# Designing a minibinder, a few replacements at a time

Our target is a pyridoxamine 5'-phosphate oxidase family protein from Candidatus Bathyarchaeota archaeon.

Here is the target sequence: MNSDRGLFDEAEEKLLLRCSLGRICTIDGGGYPHCVRVDYVYHKGTILVGSLVLRKWHSHLSANPKVAFEIDMYENAENGVFDFRGLMIKGRANLIEDTRQKKEAVALLRAQHPGAPFGTNPVIVGIFPMKRLRWGPWEKIHEP

And here is the starting minibinder: GNYSVKKKLENIEDIEEIIELLDQLDDEVVLLLGNGKKVKVEFDPDEEDKAVPFTLKSKTPLTEEEQEESLEMVEEFLEGLVKEYRRYR

A model of the two together, with the target as the first chain:
Amino acid sequence: MNSDRGLFDEAEEKLLLRCSLGRICTIDGGGYPHCVRVDYVYHKGTILVGSLVLRKWHSHLSANPKVAFEIDMYENAENGVFDFRGLMIKGRANLIEDTRQKKEAVALLRAQHPGAPFGTNPVIVGIFPMKRLRWGPWEKIHEP
Amino acid sequence: GNYSVKKKLENIEDIEEIIELLDQLDDEVVLLLGNGKKVKVEFDPDEEDKAVPFTLKSKTPLTEEEQEESLEMVEEFLEGLVKEYRRYR
């Protein structure tokens, strides 16, 4: 558990650090959910998403910053338990435009995704979690 | 008003996949250049040539350097589309 009483417990943070792909859901201009798979990195309570280009989902954020974000497992764990843990997050998202914050995010994303085509000046979105819901065998899976 | 520059990527080896992916793409593609300038990309692939025509749209005229940066980013974008599609076939 973070000393700042973060939203996520230790197991949840380990899953966020272990996964590298997630799903961000935004609200489009018609009020419909719009869900895309993204490369991300978890850092100090924030989810950072890098993209090569701006897409429709980025423009949705200017009108409505409310998002959902989801990660999950679907594989056998080393102890023989089938790991189907999932974590769904509700929060706010916006573009990271501050130069210092952007440079830090880019460095983290490149370290987590060395082969991903982020480009030389990636588009960076920060997701700031407010609520979460989880499912699956969290007590039976022990992350190192 | 907006400014437009027409460009074309030629000799595309994965042209059939790219055309199919672009035809299914109901989305916008906006480049964020190194200097912070935004450039919208509108694809108009030519099925009879091994080429991908596109238009760069911007609020101010693009310099030669900005056009070159945009072309490189579009090429990288198309390459990434194909890689992502093939990863999950």
């Amino acid at each position: 558990m973070n000393s700042d009483r973060g939203l996520f417990d230790e197991a949840e943070e380990k899953l966020l650090l272990r996964c590298s792909l997630g799903r961000i859901c935004t609200i489009d201009g018609g009020g419909y959910p719009h869900c895309v798979r993204v490369d991300y990195v978890y850092h100090k309570g924030t989810i950072l998403v890098g993209s090569l280009v701006l897409r429709k989902w980025h423009s949705h954020l200017s009108a409505n910053p409310k998002v959902a974000f989801e990660i999950d497992m679907y594989e056998n764990a080393e102890n023989g338990v089938f790991d189907f843990r999932g974590l769904m997050i509700k929060g706010r998202a916006n573009l990271i435009e501050d130069t210092r914050q952007k440079k830090e995010a880019v460095a983290l994303l490149r370290a987590q995704h060395p082969g991903a085509p982020f480009g030389t000046n990636p588009v960076i979105v920060g997701i700031f979690p407010m609520k979460r819901l989880r499912w699956g065998p969290w007590e039976k899976i022990h992350e190192p | 008003g907006n400014y437009s520059v027409k460009k074309k990527l030629e000799n595309i080896e994965d042209i059939e996949e790219i055309i199919e992916l672009l035809d299914q793409l109901d989305d916008e593609v906006v480049l964020l250049l190194g200097n912070g300038k935004k450039v919208k990309v509108e694809f108009d692939p030519d099925e009879e040539d091994k080429a991908v025509p596109f238009t760069l749209k911007s609020k101010t005229p693009l310099t030669e350097e900005e056009q070159e940066e945009s072309l490189e980013m579009v090429e990288e974008f198309l390459e990434g589309l194909v890689k992502e599609y093939r990863r999950y076939r």

Every structure and binding outcome here is predicted from a modeled interface, not measured.

## Trial 1: V29F/L33Q/E76I

Following V29F/L33Q/E76I, predicted binding is reduced, so the start remains our working design. On the binder's second strand, Phe29 trades valine's contact with target Val53 for Arg55, while Gln33 keeps a backbone hydrogen bond to target Asn121. On the second helix, Ile76 touches target Pro117 as well as Leu52. But binder Glu28 lets go of Arg55, perhaps outweighing that gain.

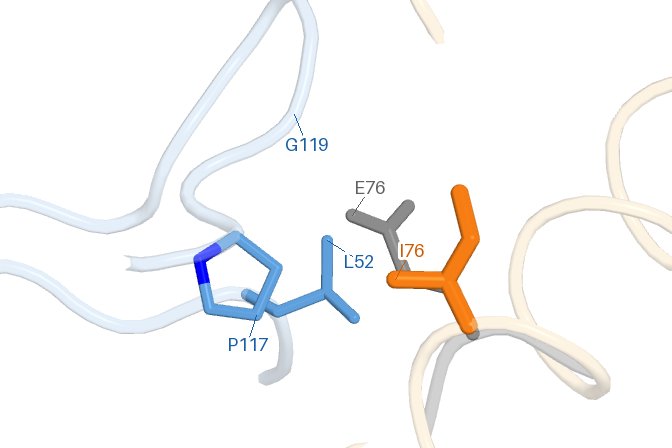
E76I near target Leu52, Pro117 and Gly119, with the old side chain gray, the new one orange and target residues blue. In every panel, a dashed line is a polar contact in that particular model; a bond that most other predictions lack is treated as absent in the text.

## Trial 2: L32A/L33M/E84Q

Against the working design, L32A/L33M/E84Q loses on predicted affinity. Shrinking binder Leu32 gives up packing on target Val123, although Ala32 and Met33 make backbone hydrogen bonds to target Asn121. Neutral Gln84, on the second helix, exchanges a salt bridge with target Arg37 for a hydrogen bond to its backbone. Binder Glu28 again loses target Arg55.

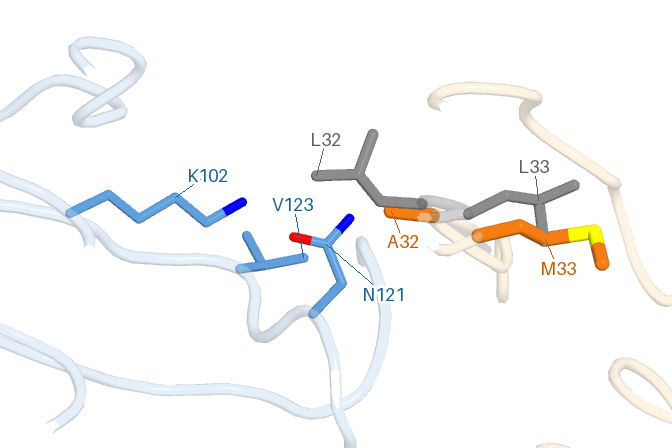
L32A/L33M near target Lys102, Asn121 and Val123.

## Trial 3: G34V/Y88R

Due to G34V/Y88R, the modeled interaction is badly undermined, and the binder can no longer be placed reliably. Its Tyr88 had rested against target Arg37, where another arginine might be repelled. Its Gly34 sits in a loop grazing target Asn121, and valine may not suit that bend. We can't separate the two.

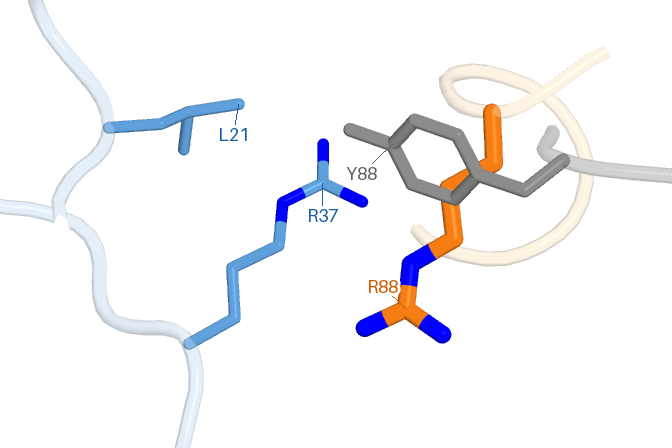
Y88R beside target Leu21 and Arg37.

## Trial 4: L32H/E76M

I'd call L32H/E76M a loser for predicted binding. Binder His32 hydrogen-bonds to target Asn121 but abandons Val123, and Met76 lies against target Leu52 and Pro117. Binder Met73 and Arg87 pick up packing too, yet Glu28 once more releases target Arg55. New contacts don't guarantee a better design.

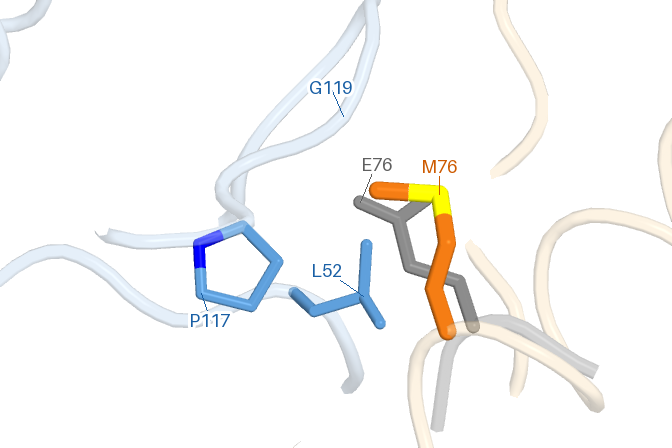
E76M near target Leu52, Pro117 and Gly119.

## Trial 5: V30A/E84K

Following V30A/E84K, computed binding drops. Binder Ala30 still pairs backbone to backbone with target Leu54, though it offers less surface than valine. Reversing the charge at binder position 84 moves its salt bridge from target Arg37 to Asp39. That new partner apparently doesn't compensate, and the binder's Glu28 contact with target Arg55 disappears here too.

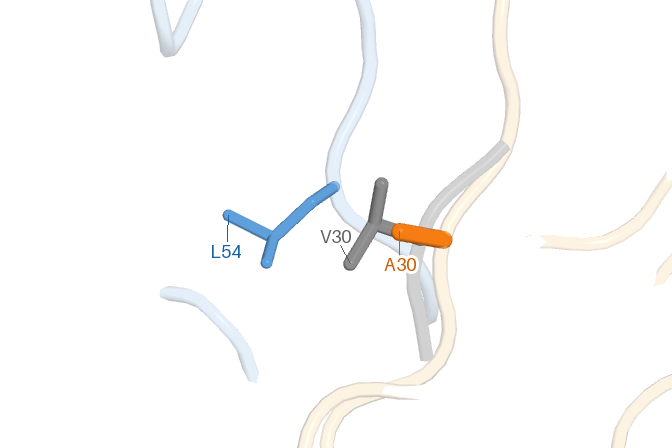
V30A beside target Leu54.

## Trial 6: E76V/E79K/G80A

Against the working design, E76V/E79K/G80A wins on predicted affinity, and we carry all three replacements forward. Binder Val76 presents a nonpolar group to target Leu52 in place of an acid. Lys79 has no lasting partner, and Ala80 just brushes target Pro117, though alanine generally steadies a helix better than glycine. Binder Leu32 also gains packing on target Asn121. Isoleucine and methionine at 76 appeared in losing combinations, so greasiness alone is no guarantee.

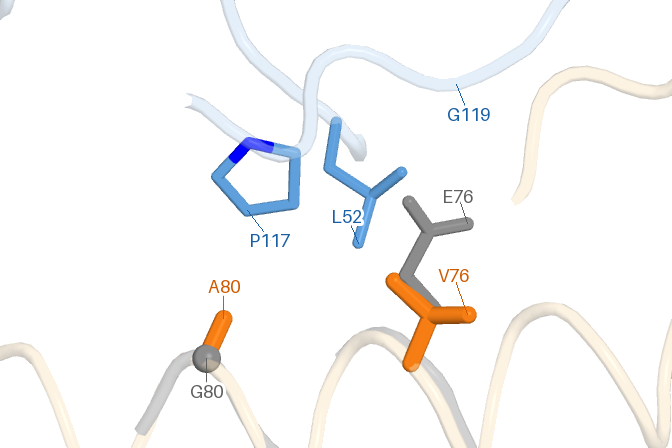
E76V/G80A near target Leu52, Pro117 and Gly119.

## Trial 7: D27G/V30I/L31F

Due to D27G/V30I/L31F, the predicted interaction is severely weakened, with no dependable binding geometry. Glycine removes the acid in the binder's loop that engaged target Arg55 and Lys56. Meanwhile, the strand gets bulkier at 30 and 31, beside target Leu54 and Val53. Lost charge or crowding could each be responsible.

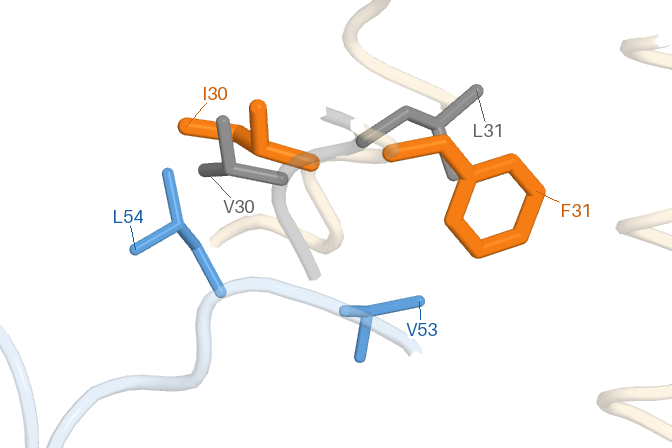
V30I/L31F beside target Val53 and Leu54.

## Trial 8: D26K/D27K/A80G

I'd call D26K/D27K/A80G a heavy loser for predicted binding, and its placement is uncertain. Binder Asp26 and Asp27 had formed salt bridges with target Lys56 and Arg55. Lysines would set positive against positive, which is my likeliest explanation, though restoring Gly80 may also loosen the binder's helix.

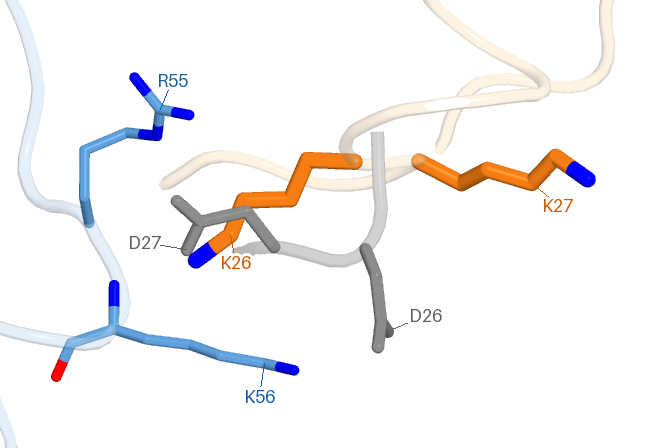
D26K/D27K laid onto the earlier design's pose, beside target Arg55 and Lys56.

## Trial 9: V29L/V30A/L32Y

Following V29L/V30A/L32Y, predicted binding falls sharply, and no convincing complex emerges. All three replacements reshape the binder's second strand, where Val29 met target Val53, Val30 met Leu54, and Leu32 met Asn121 and Val123. Valine favors strands, so losing two while adding a bulky tyrosine may spoil the fit.

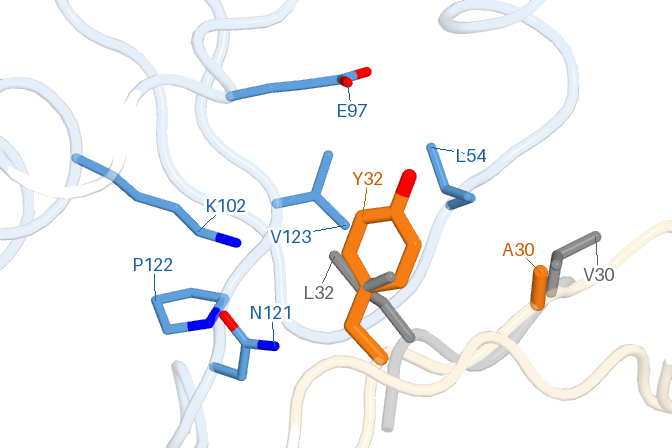
V30A/L32Y near target Leu54, Asn121 and Val123.

## Trial 10: V30T/E48G

The V30T/E48G variant beats the working design on computed affinity and takes its place. Threonine is branched like valine but carries a hydroxyl, and binder Thr30 keeps both the backbone pairing and the packing with target Leu54. Loop position 48 makes no stable contact before or after. Elsewhere, binder Asp26 switches its salt bridge from target Lys56 to Arg55 and hydrogen-bonds to the Lys56 backbone. That rearrangement may contribute.

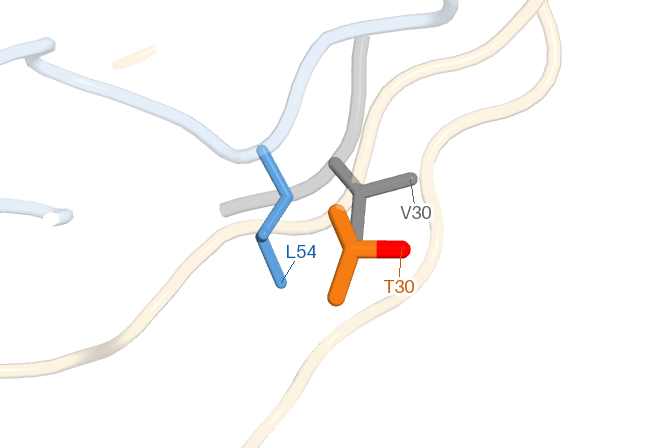
V30T beside target Leu54.

## Trial 11: Q24D/T30V

Due to Q24D/T30V, the modeled interaction is undermined. In the binder's first helix, Gln24 only skimmed target His34, and aspartate finds no regular partner. Val30 holds target Leu54 as threonine did, but binder Asp26 swings back to target Lys56. This hints that Thr30 is useful, although Q24D clouds the comparison.

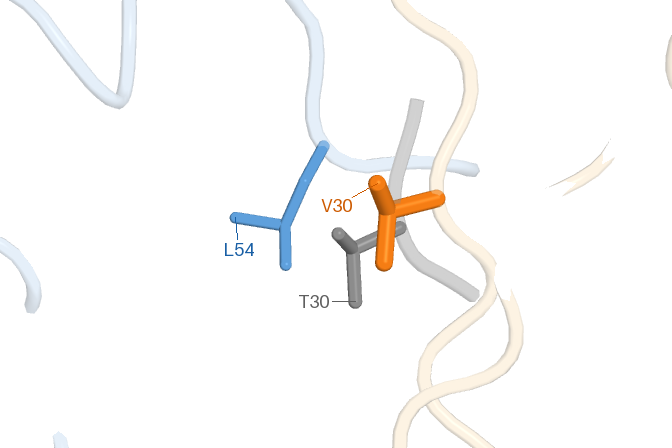
T30V beside target Leu54.

## Trial 12: D27E/L33Y

I'd call D27E/L33Y a big loser for expected binding. Binder Glu27 forms its salt bridge with target Arg55, where the shorter aspartate used Lys56, and Asp26 moves the opposite way. Tyr33 preserves the backbone hydrogen bond to target Asn121. These contacts look reasonable and don't explain so large a drop.

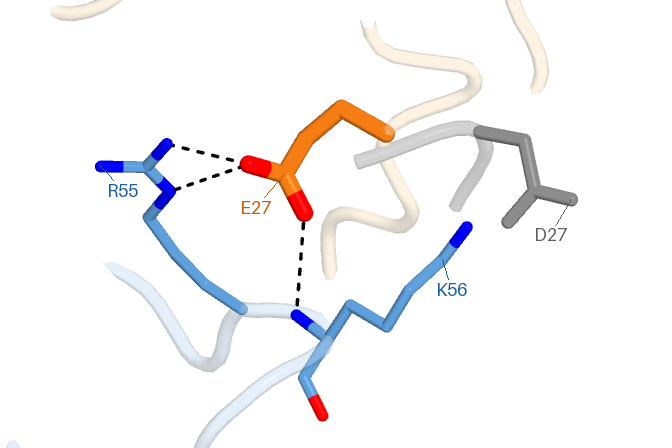
D27E beside target Arg55 and Lys56.

## Trial 13: T30V/V76E

Following T30V/V76E, predicted binding is weaker. Binder Val76 has by now settled against both target Leu52 and Pro117, whereas glutamate touches only Leu52, plausibly a poorer match for that nonpolar patch. Val30 retains target Leu54, and binder Asp26 again leaves target Arg55. Either reversion could carry the cost.

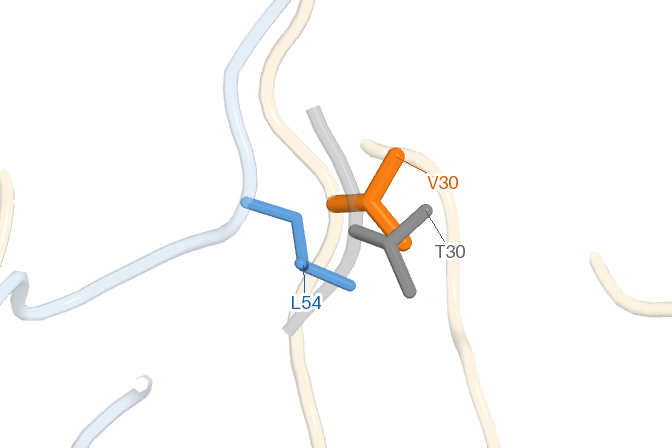
T30V next to target Leu54.

## Trial 14: D49N/E84L

Against the working design, D49N/E84L comes out ahead on predicted affinity, so we keep both replacements. Binder Glu84, which began with a salt bridge, now hardly reaches target Arg37. Leucine packs against Arg37 and Val38 and makes a backbone hydrogen bond to Arg37. Remember, arginine has a hydrocarbon stem that a nonpolar neighbor can cover.

Binder Tyr85 also engages Arg37, and Ala80 closes on target Pro117, though Leu32 loses target Val123. Loop position 49 stays off the interface, so I suspect the leucine matters more.

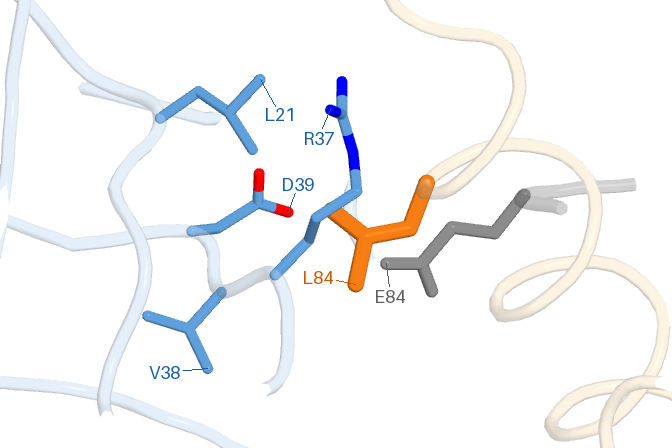
E84L among target Leu21, Arg37, Val38 and Asp39.

## Trial 15: T30V/L84E

Due to T30V/L84E, the computed interaction is greatly weakened. Back as glutamate, binder position 84 gives up target Val38 and scarcely meets Arg37. Val30 keeps target Leu54, with the familiar shift of binder Asp26. The earlier T30V combinations cost less, which supports a substantial role for Leu84.

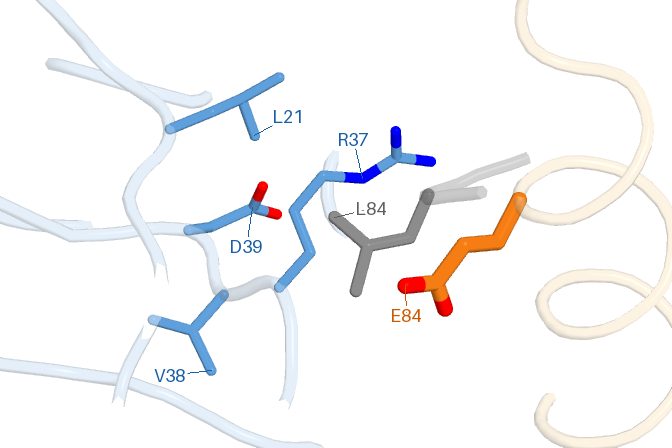
L84E among target Leu21, Arg37, Val38 and Asp39.

## Trial 16: D26E/G36L/L81E

I'd call D26E/G36L/L81E a major loser for predicted binding, with no trustworthy pose to inspect. Glu26 lengthens the binder acid that held target Arg55. Leu36 adds bulk on the third strand near target Asn121, and Glu81 puts charge into a helix position that only grazed Arg55. Any of these might disturb the fit or the fold.

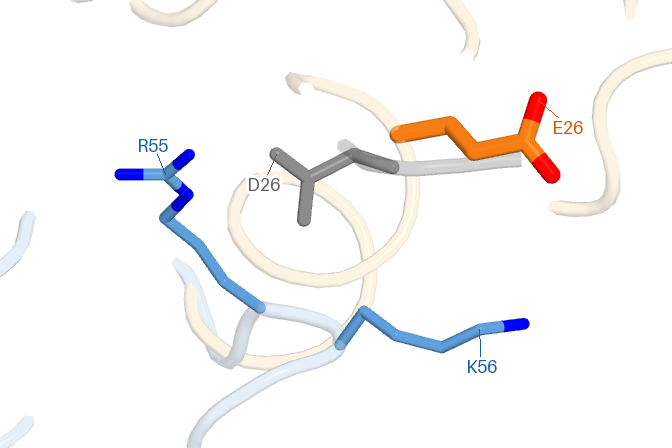
D26E laid onto the earlier design's pose, beside target Arg55 and Lys56.

## Trial 17: G34D/Y85K

Following G34D/Y85K, modeled binding is much reduced. Binder Asp34 gains a hydrogen bond to target Thr120, but Lys85 loses tyrosine's packing on target Arg37 and its hydrogen bond to that backbone. Binder Asp26 also leaves target Arg55. As in trial 3, we've replaced Gly34 and made a tyrosine near Arg37 positive, so both remain suspects.

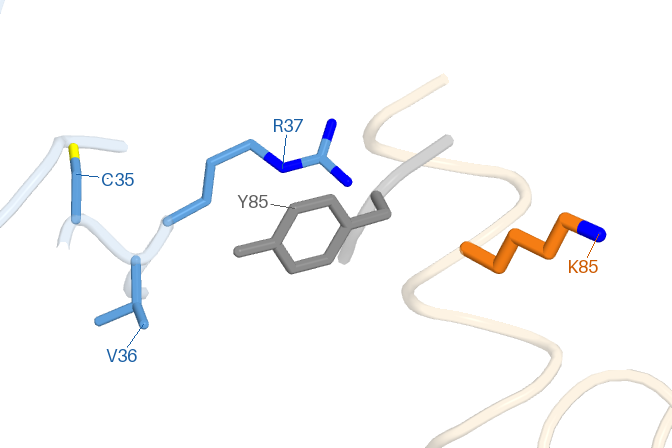
Y85K near target Cys35, Val36 and Arg37.

## Trial 18: L25F/E28D/L84I

Against the working design, L25F/E28D/L84I falls short on predicted affinity. Binder Ile84 keeps leucine's contacts and adds target Leu21 and Asp39, while Asp28 now packs against target Lys56. Phe25, in the first helix, retains just a glancing contact with target Arg55, and binder Asp26 returns to Lys56. That shift recurs in losing variants even with Thr30 present, but we can't tell whether it causes the loss.

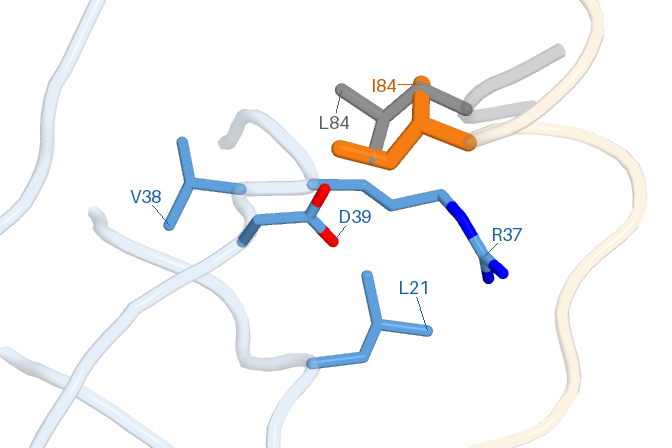
L84I among target Leu21, Arg37, Val38 and Asp39.

## The resulting design

Our best design comes from trial 14 and carries V30T/E48G/D49N/E76V/E79K/G80A/E84L. Its predicted binding is far better than the start's, and its interface is modeled with confidence.

Here is its sequence: GNYSVKKKLENIEDIEEIIELLDQLDDEVTLLLGNGKKVKVEFDPDEGNKAVPFTLKSKTPLTEEEQEESLEMVEVFLKALVKLYRRYR

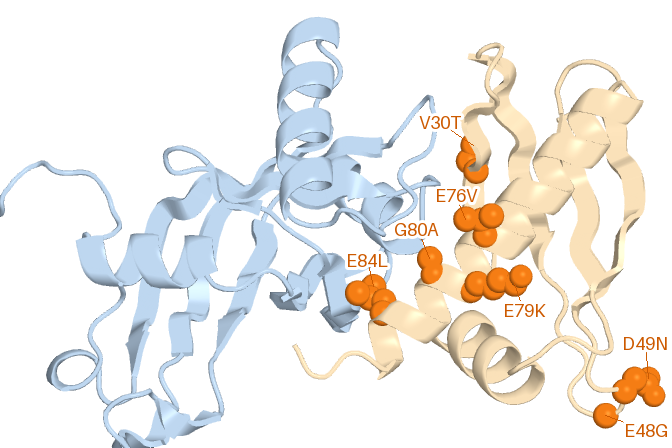
The whole final complex, with the target pale blue, the binder pale orange and side chains that differ from the start as orange spheres.

## What this target wants

Because replacements always came in groups, these preferences are inferences. The predictions favor short acids at binder positions 26 and 27, facing target Arg55 and Lys56. Next comes a strand with compact side chains: Val29 and Leu31 against target Val53, and Thr30 pairing with Leu54. The backbone of binder Leu33 holds target Asn121.

Along the second helix, they favor nonpolar surfaces. Binder Met73, Val76, Phe77 and Ala80 cover target Leu52, Val53 and Pro117, while Leu84 and Tyr85 embrace target Arg37. The binder's tail adds polar contacts, with salt bridges from Arg87 to target Asp39 and Arg89 to Glu75, and a hydrogen bond from Tyr88 to the backbone of target Tyr74.

The predictions argue against removing, reversing or lengthening the loop acids, enlarging the strand's side chains, or replacing the binder's glycines at 34 and 36. Near target Arg37, they favor keeping the tyrosines and avoiding charge at binder position 84, where leucine appears to serve better than the glutamate we began with.